Q: The target is the twitching motility protein PilT from Coriobacteriia, possibly a single domain of it, and the binder is a 64-residue minibinder.

Target: MERYLLDANIFITSEHHIPQDIFESFWLELGNTLESGVAVLHQTVVDELKRKKDPLVDWIGSLDGVEAMPASDKTLEKYLEVCAWADGQSYEPRALREFKDETRADAWLCAEALASNLTLVTYETPSNSLKRVKIPNVCEGLGARHVDGFDFMRAQGFRF

Starting design: SLEEKIKDVLEKMKDPFSPDEIEEILEVAKEVNPSVILRFIKRNKDNPSKIKRFIKKIKRRLSR

The two are predicted to dock like this:
């Protein structure tokens, strides 16, 4: 069974546009994917939400049996490979510094997708811009699978 | 500094790295991410040949 790794923007951008008090069924469906283990929550995403004091931390805490996946030794090696891949592209120095900031989840998520053979789910779209390192471009460059958030929702049967 | 910590760990290993090898590792760490390289080295302190092979792998990616 295919397992999915959720980018931080699946939570943050969805809350902004699909707020919990209006779209309860979406958040129930998303929670179900995490509780079943079909979707994976990464510790770097949780840490980012906690640093921002985002109320999504409370929603995550309400879920039954959901444990954030920590980065393993294999994921640490993949993280360095992801960073080196980005360094070998023509990105602007600021884009590289932001992407390689180890408190940012993006590079860790790409690394975990490779290390744990997970399909990364993101609202980001690929870009030819050298001003930001985008998750789809990284995945395509390194051979990690990725899908957009709506394809994930269709695959999981989300209906509202 | 993170570079000083990396050098210290490499010098204290049972089979220590040569000065040229240490300089190579420091250059890769500076370019990629010295904090995470330090974590990798500490996790693999009992396997210096793995560290050497991995640093060469990373360096090849940087040279593309």
């Amino acid at each position: 069974m295919e397992r999915y790794l959720l980018d931080a923007n699946i939570f943050i951008t969805s809350e902004h546009h699909i707020p919990q008090d209006i779209f309860e069924s979406f958040w129930l469906e998303l929670g179900n994917t995490l509780e079943s283990g079909v979707a994976v929550l990464h510790q770097t995403v949780v840490d980012e939400l906690k640093r921002k004091k985002d109320p999504l931390v409370d929603w995550i805490g309400s879920l039954d049996g959901v444990e954030a996946m920590p980065a393993s030794d294999k994921t640490l090696e993949k993280y360095l490979e992801v960073c080196a891949w980005a360094d070998g592209q023509s990105y602007e120095p600021r884009a590289l510094r932001e992407f390689k900031d180890e408190t940012r989840a993006d590079a860790w998520l790409c690394a975990e997708a490779l290390a744990s053979n997970l399909t990364l789910v993101t609202y980001e779209t690929p870009s030819n811009s050298l001003k930001r390192v985008k998750i789809p471009n990284v995945c395509e460059g390194l051979g990690a699978r990725h899908v957009d958030g709506f394809d994930f929702m269709r695959a999981q049967g989300f209906r509202f | 500094s993170l570079e000083e910590k990396i050098k210290d760990v490499l010098e204290k290993m049972k089979d220590p790295f040569s000065p040229d090898e240490i300089e190579e590792i420091l250059e890769v760490a500076k370019e990629v991410n010295p904090s995470v390289i330090l974590r990798f080295i500490k996790r693999n302190k009992d396997n210096p040949s793995k560290i050497k092979r991995f640093i060469k792998k990373i360096k090849r990616r940087l040279s593309r």

How does this design sit?

A: All structures and binding outcomes here are computed predictions, not measurements. The binder's helices 3 and 4 lie against a target helix, with V36, I37, F40, F54 and I58 gathered around the target's L80. The binder's R43, K50, K57 and R61 form salt bridges to the target's D73, E77 and E81, while E31, V32, N33 and S35 reach the target's K100 or E102.

Q: The first round tries V32T, in helix 2. What happens?

A: It is predicted to improve binding and becomes the running best. Valine touched the target's L80, C83 and A84, with a backbone hydrogen bond to K100; the similarly shaped but polar threonine only grazes L80. The binder repositions, bringing F40 against the target's D73 and L76 and letting R43 hydrogen-bond to A71's backbone. Other contacts are lost, so the new placement is only a possible explanation.

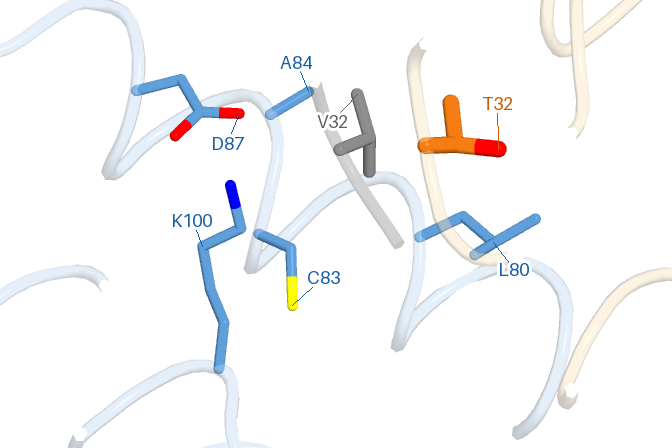
V32T near the target's L80, C83 and A84, with the old side chain gray, the new one orange and target residues blue. In every panel, a dashed line is a polar contact in that particular model; the discussion ignores those that don't recur across predictions.

Q: What about K50Q with K57R, both in helix 4?

A: Predicted binding is unchanged, so the running best stays. Neutral glutamine gives up K50's salt bridge to the target's D73, while arginine preserves K57's bridge to E77. The lost charge pair seems dispensable, at least in this combination.

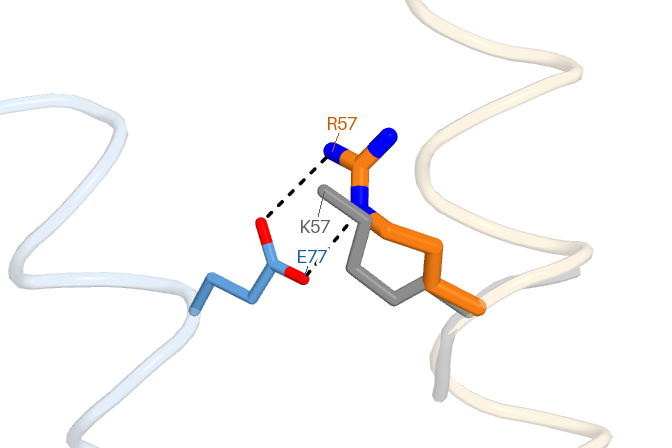
K57R beside the target's E77.

Q: And R43K, in helix 3?

A: The design is far less likely to bind, by the model, and is dropped. Lysine keeps the salt bridge to the target's D73 but loses arginine's hydrogen bond to A71's backbone and its contact with L76. Positive charge alone appears insufficient, though neither loss is established as the cause.

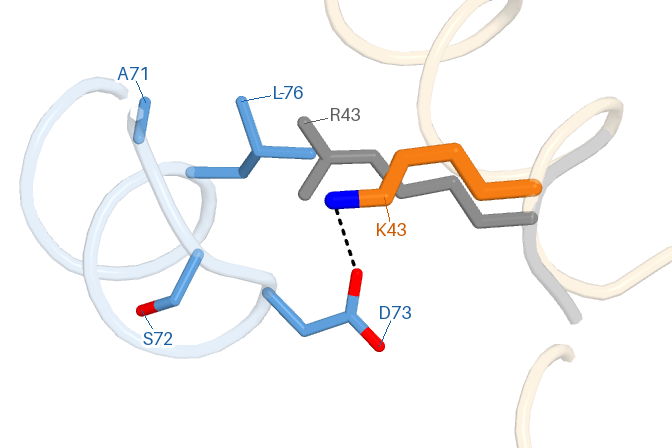
R43K with the target's A71, D73 and L76.

Q: How does R39K, in the same helix, fare?

A: Predicted binding holds level, and arginine stays. Both residues rest against the target's L76, a contact that the hydrocarbon stretch of either side chain can presumably supply.

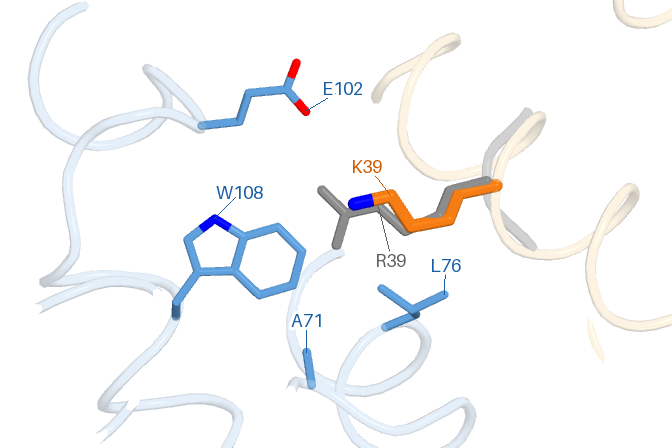
R39K near the target's L76, E102 and W108.

Q: What do V36P and N44H do together in helix 3?

A: They are predicted to impair binding, and neither is kept. Proline retains valine's contacts with the target's L76, Y79 and L80 but loses W108. Histidine preserves N44's hydrogen bond to D73 and also leans against it. Proline, lacking a backbone NH, may strain the helix, but the two effects cannot be separated.

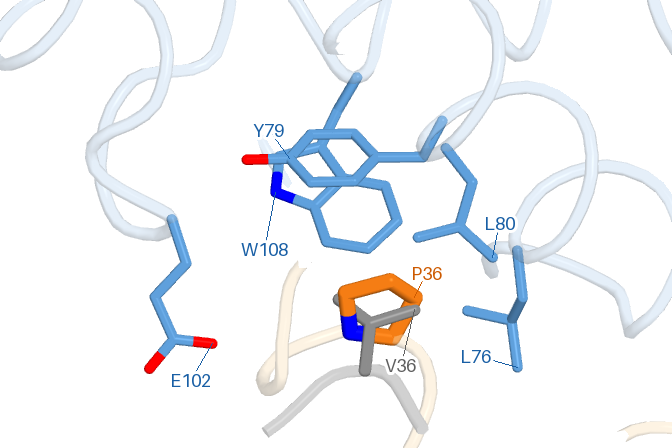
V36P among the target's L76, Y79, L80 and W108.

Q: What follows from L62M, late in helix 4?

A: There is no real change in predicted binding, so leucine remains. In this placement neither side chain consistently reaches the target, which probably explains the indifference.

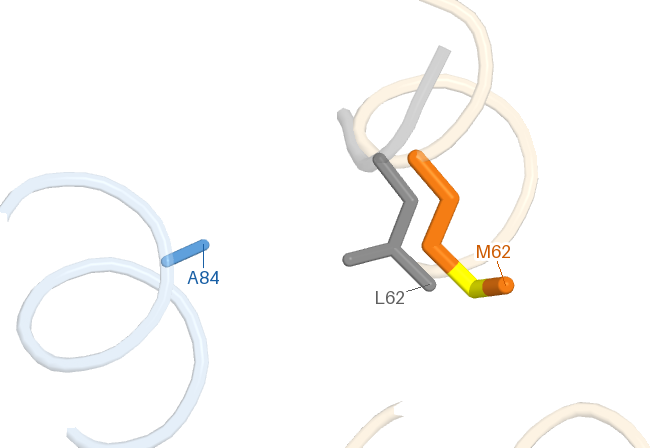
L62M and the target's A84.

Q: And F40M, in helix 3?

A: Predicted binding is sharply reduced, and the substitution is discarded. The phenylalanine ring lay against the target's D73 and L76, whereas methionine only brushes L76. A slender, flexible chain probably cannot replace that broad surface.

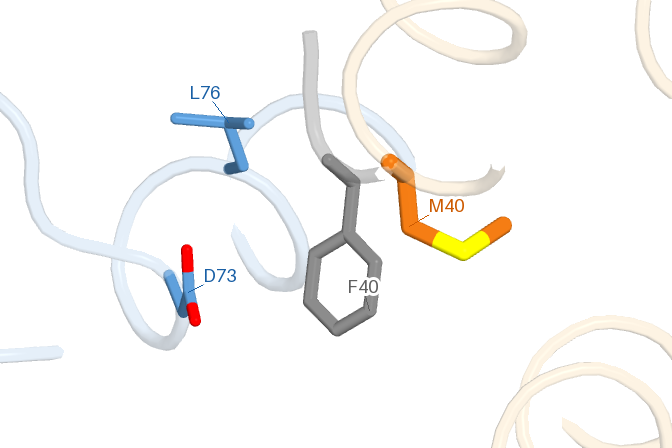
F40M with the target's D73 and L76.

Q: The next round combines R39Y and R43L in helix 3. What is the result?

A: The design is about as likely to bind, by the model, so the running best stands. Tyrosine takes over R39's contact with the target's L76. Leucine touches D73 but loses R43's salt bridge, A71 hydrogen bond and L76 contact. The binder resettles, with T32 reaching the target's C83 and E31's backbone bonding to K100, which may compensate. Those lost contacts are thus not always required, leaving lysine's result at 43 partly unexplained.

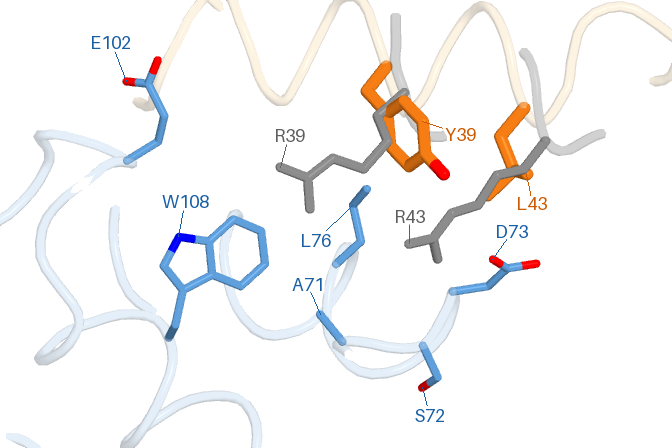
R39Y and R43L near the target's A71, D73 and L76.

Q: What does I37M do, also in helix 3?

A: Predicted binding is improved, and this joins V32T in the running best. Isoleucine scarcely reached the target's L80; the longer, unbranched methionine settles against it. T32 also gains C83 and A84, and E31 its backbone bond to K100, although F40 leaves D73 and L76, and R43 loses A71. Better hydrophobic coverage of L80 plausibly anchors this arrangement.

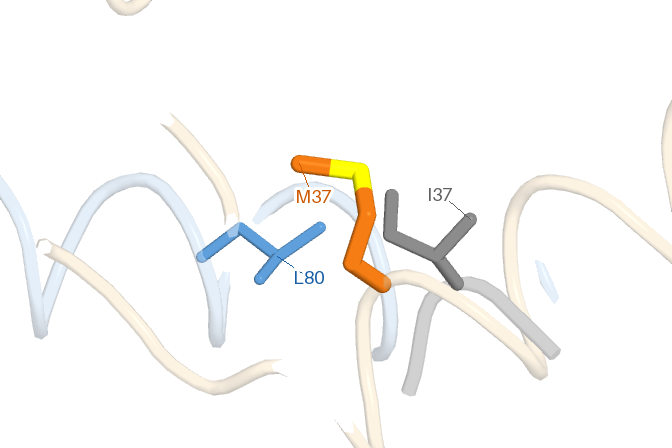
I37M beside the target's L80.

Q: How about S35K, near the start of helix 3?

A: It leaves predicted binding unchanged and is not adopted. Serine's hydrogen bond to the target's E102 becomes a salt bridge, so either kind of polar partner seems adequate.

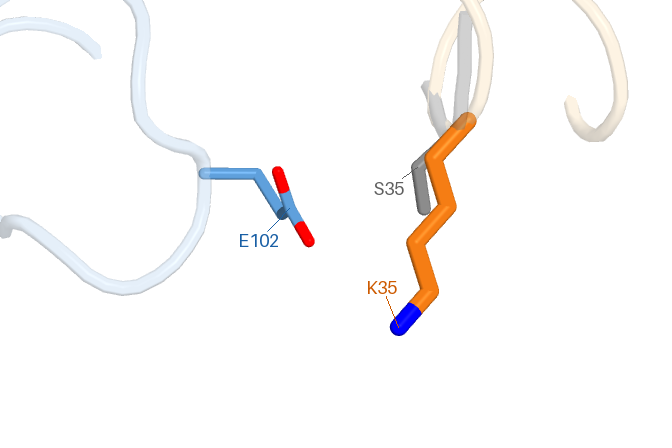
S35K beside the target's E102.

Q: And R43M, further along that helix?

A: Predicted binding stays about the same, so arginine is retained. Methionine still lies against the target's D73 and L76, without the salt bridge. As with leucine, a neutral side chain is tolerated here.

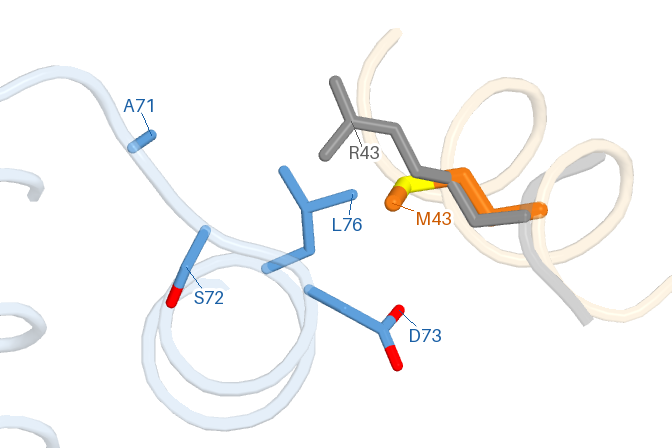
R43M with the target's D73 and L76.

Q: What comes of E31Y in helix 2 with N33M in the following loop?

A: The pair is predicted to impair binding and is set aside. Position 31 keeps its backbone bond to the target's K100. Methionine touches Y79 and K100, but its side chain cannot replace asparagine's hydrogen bonds to E102 and K100's backbone. Their loss is a reasonable suspect, though tyrosine may contribute.

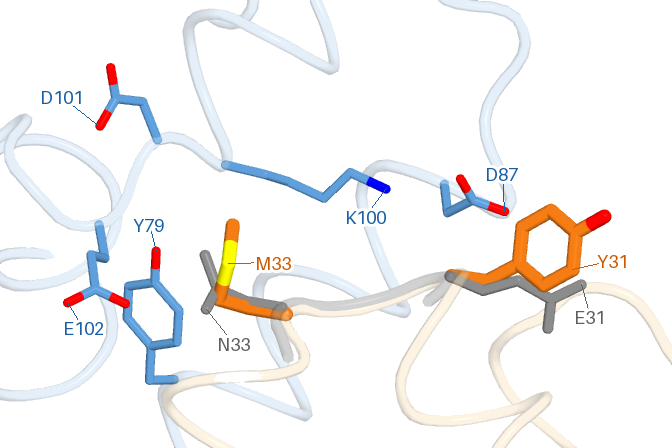
E31Y and N33M near the target's Y79, K100 and E102.

Q: What about K50Y, in helix 4?

A: Predicted binding is essentially unchanged, and lysine stays. Its salt bridge, now to the target's E77, gives way to tyrosine's hydrogen bond and contact with the same residue. As with glutamine, charge looks optional.

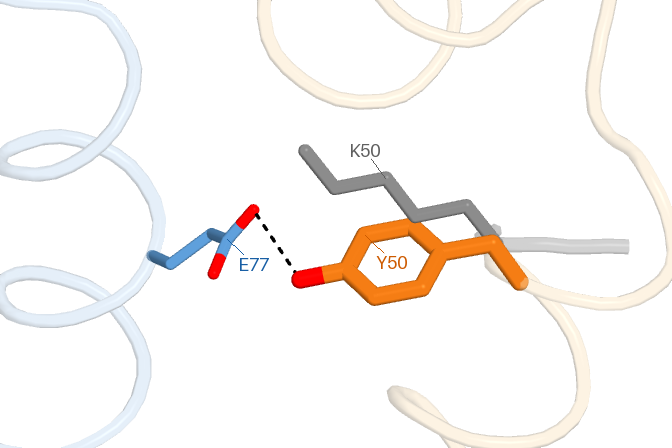
K50Y beside the target's E77.

Q: How does M37K fare in helix 3?

A: The design becomes much less likely to bind, by the model, so methionine remains. Lysine still reaches the target's L80, but T32 loses C83 and A84, and E31 its bond to K100, despite some new contacts elsewhere. Placing a charge beside a hydrophobic leucine is probably costly.

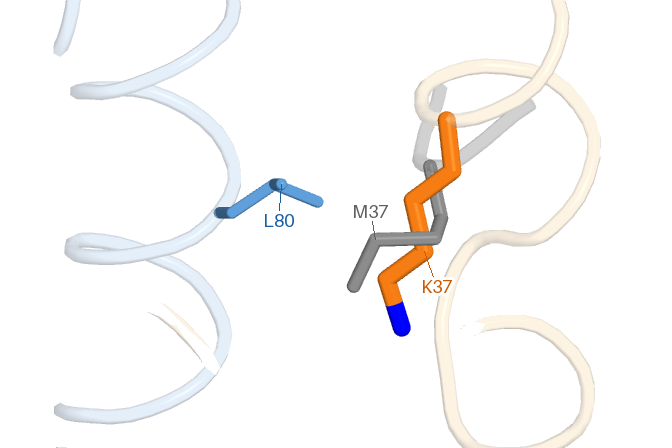
M37K beside the target's L80.

Q: And I58V, in helix 4?

A: Predicted binding barely moves, and the substitution is not kept. Isoleucine rested on the target's E81; the smaller valine only skims L80, E81 and A84. The binder's K57 gains contact with E81, perhaps offsetting the loss.

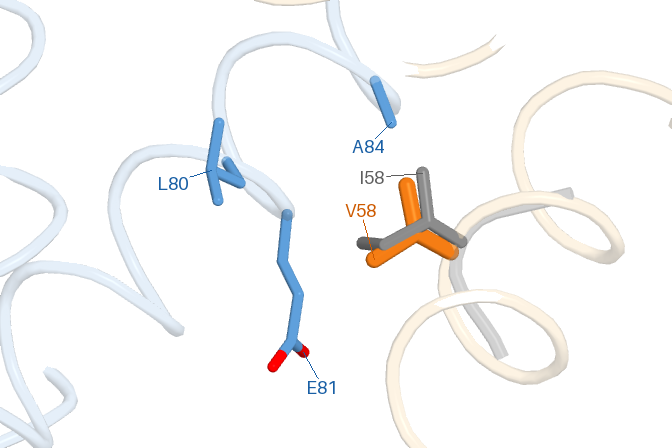
I58V with the target's L80, E81 and A84.

Q: What happens with I58L and R61I in that helix?

A: Together they are predicted to improve binding, and both enter the running best. Leucine adds the target's L80 to the existing E81 contact. Isoleucine keeps R61's contacts with A84 and W85 and adds E81, which K57 now touches too. Fuller nonpolar packing may explain the gain, but neither substitution can be credited alone.

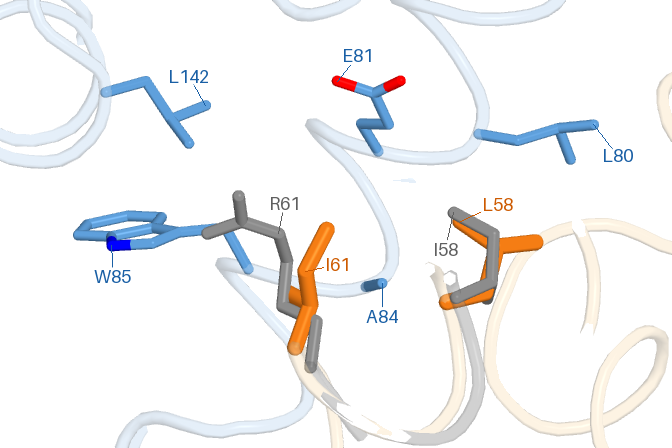
I58L and R61I along the target's L80, E81, A84 and W85.

Q: And F54V, also in helix 4?

A: Predicted binding is about unchanged, so phenylalanine stays. Its ring spans the target's E77, L80 and E81, while valine reaches only E77. The contacts do not explain why this costs so little.

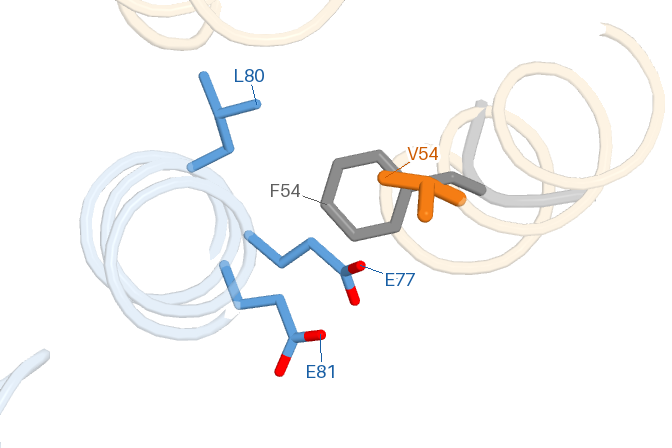
F54V with the target's E77, L80 and E81.

Q: Which design is best overall?

A: The one carrying V32T, I37M, I58L and R61I. Its predicted binding is greatly improved over the start, and its interface is modelled with confidence.

Final design: SLEEKIKDVLEKMKDPFSPDEIEEILEVAKETNPSVMLRFIKRNKDNPSKIKRFIKKLKRILSR

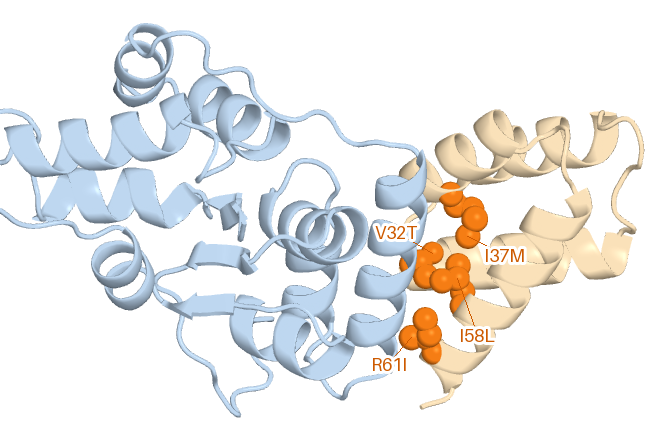
The final complex, with the target pale blue, the binder pale orange and side chains that differ from the start as orange spheres.

Q: What does this target want from a binder?

A: The predictions favor hydrophobic coverage of the target's L80 and its neighbors: valine at binder position 36, methionine at 37, a broad ring at 40, and leucine at 58 paired with isoleucine at 61, which reaches the target's A84 and W85. They also favor threonine at 32, beside the target's C83 and A84, and probably a hydrogen-bonding side chain at 33 for K100 and E102. Individual salt bridges from binder positions 43 and 50 appear optional, and 35, 39, 54 and 62 tolerate the substitutions tried. The predictions argue most strongly against lysine at 37 or 43 and methionine at 40, and also against the pairs V36P with N44H and E31Y with N33M.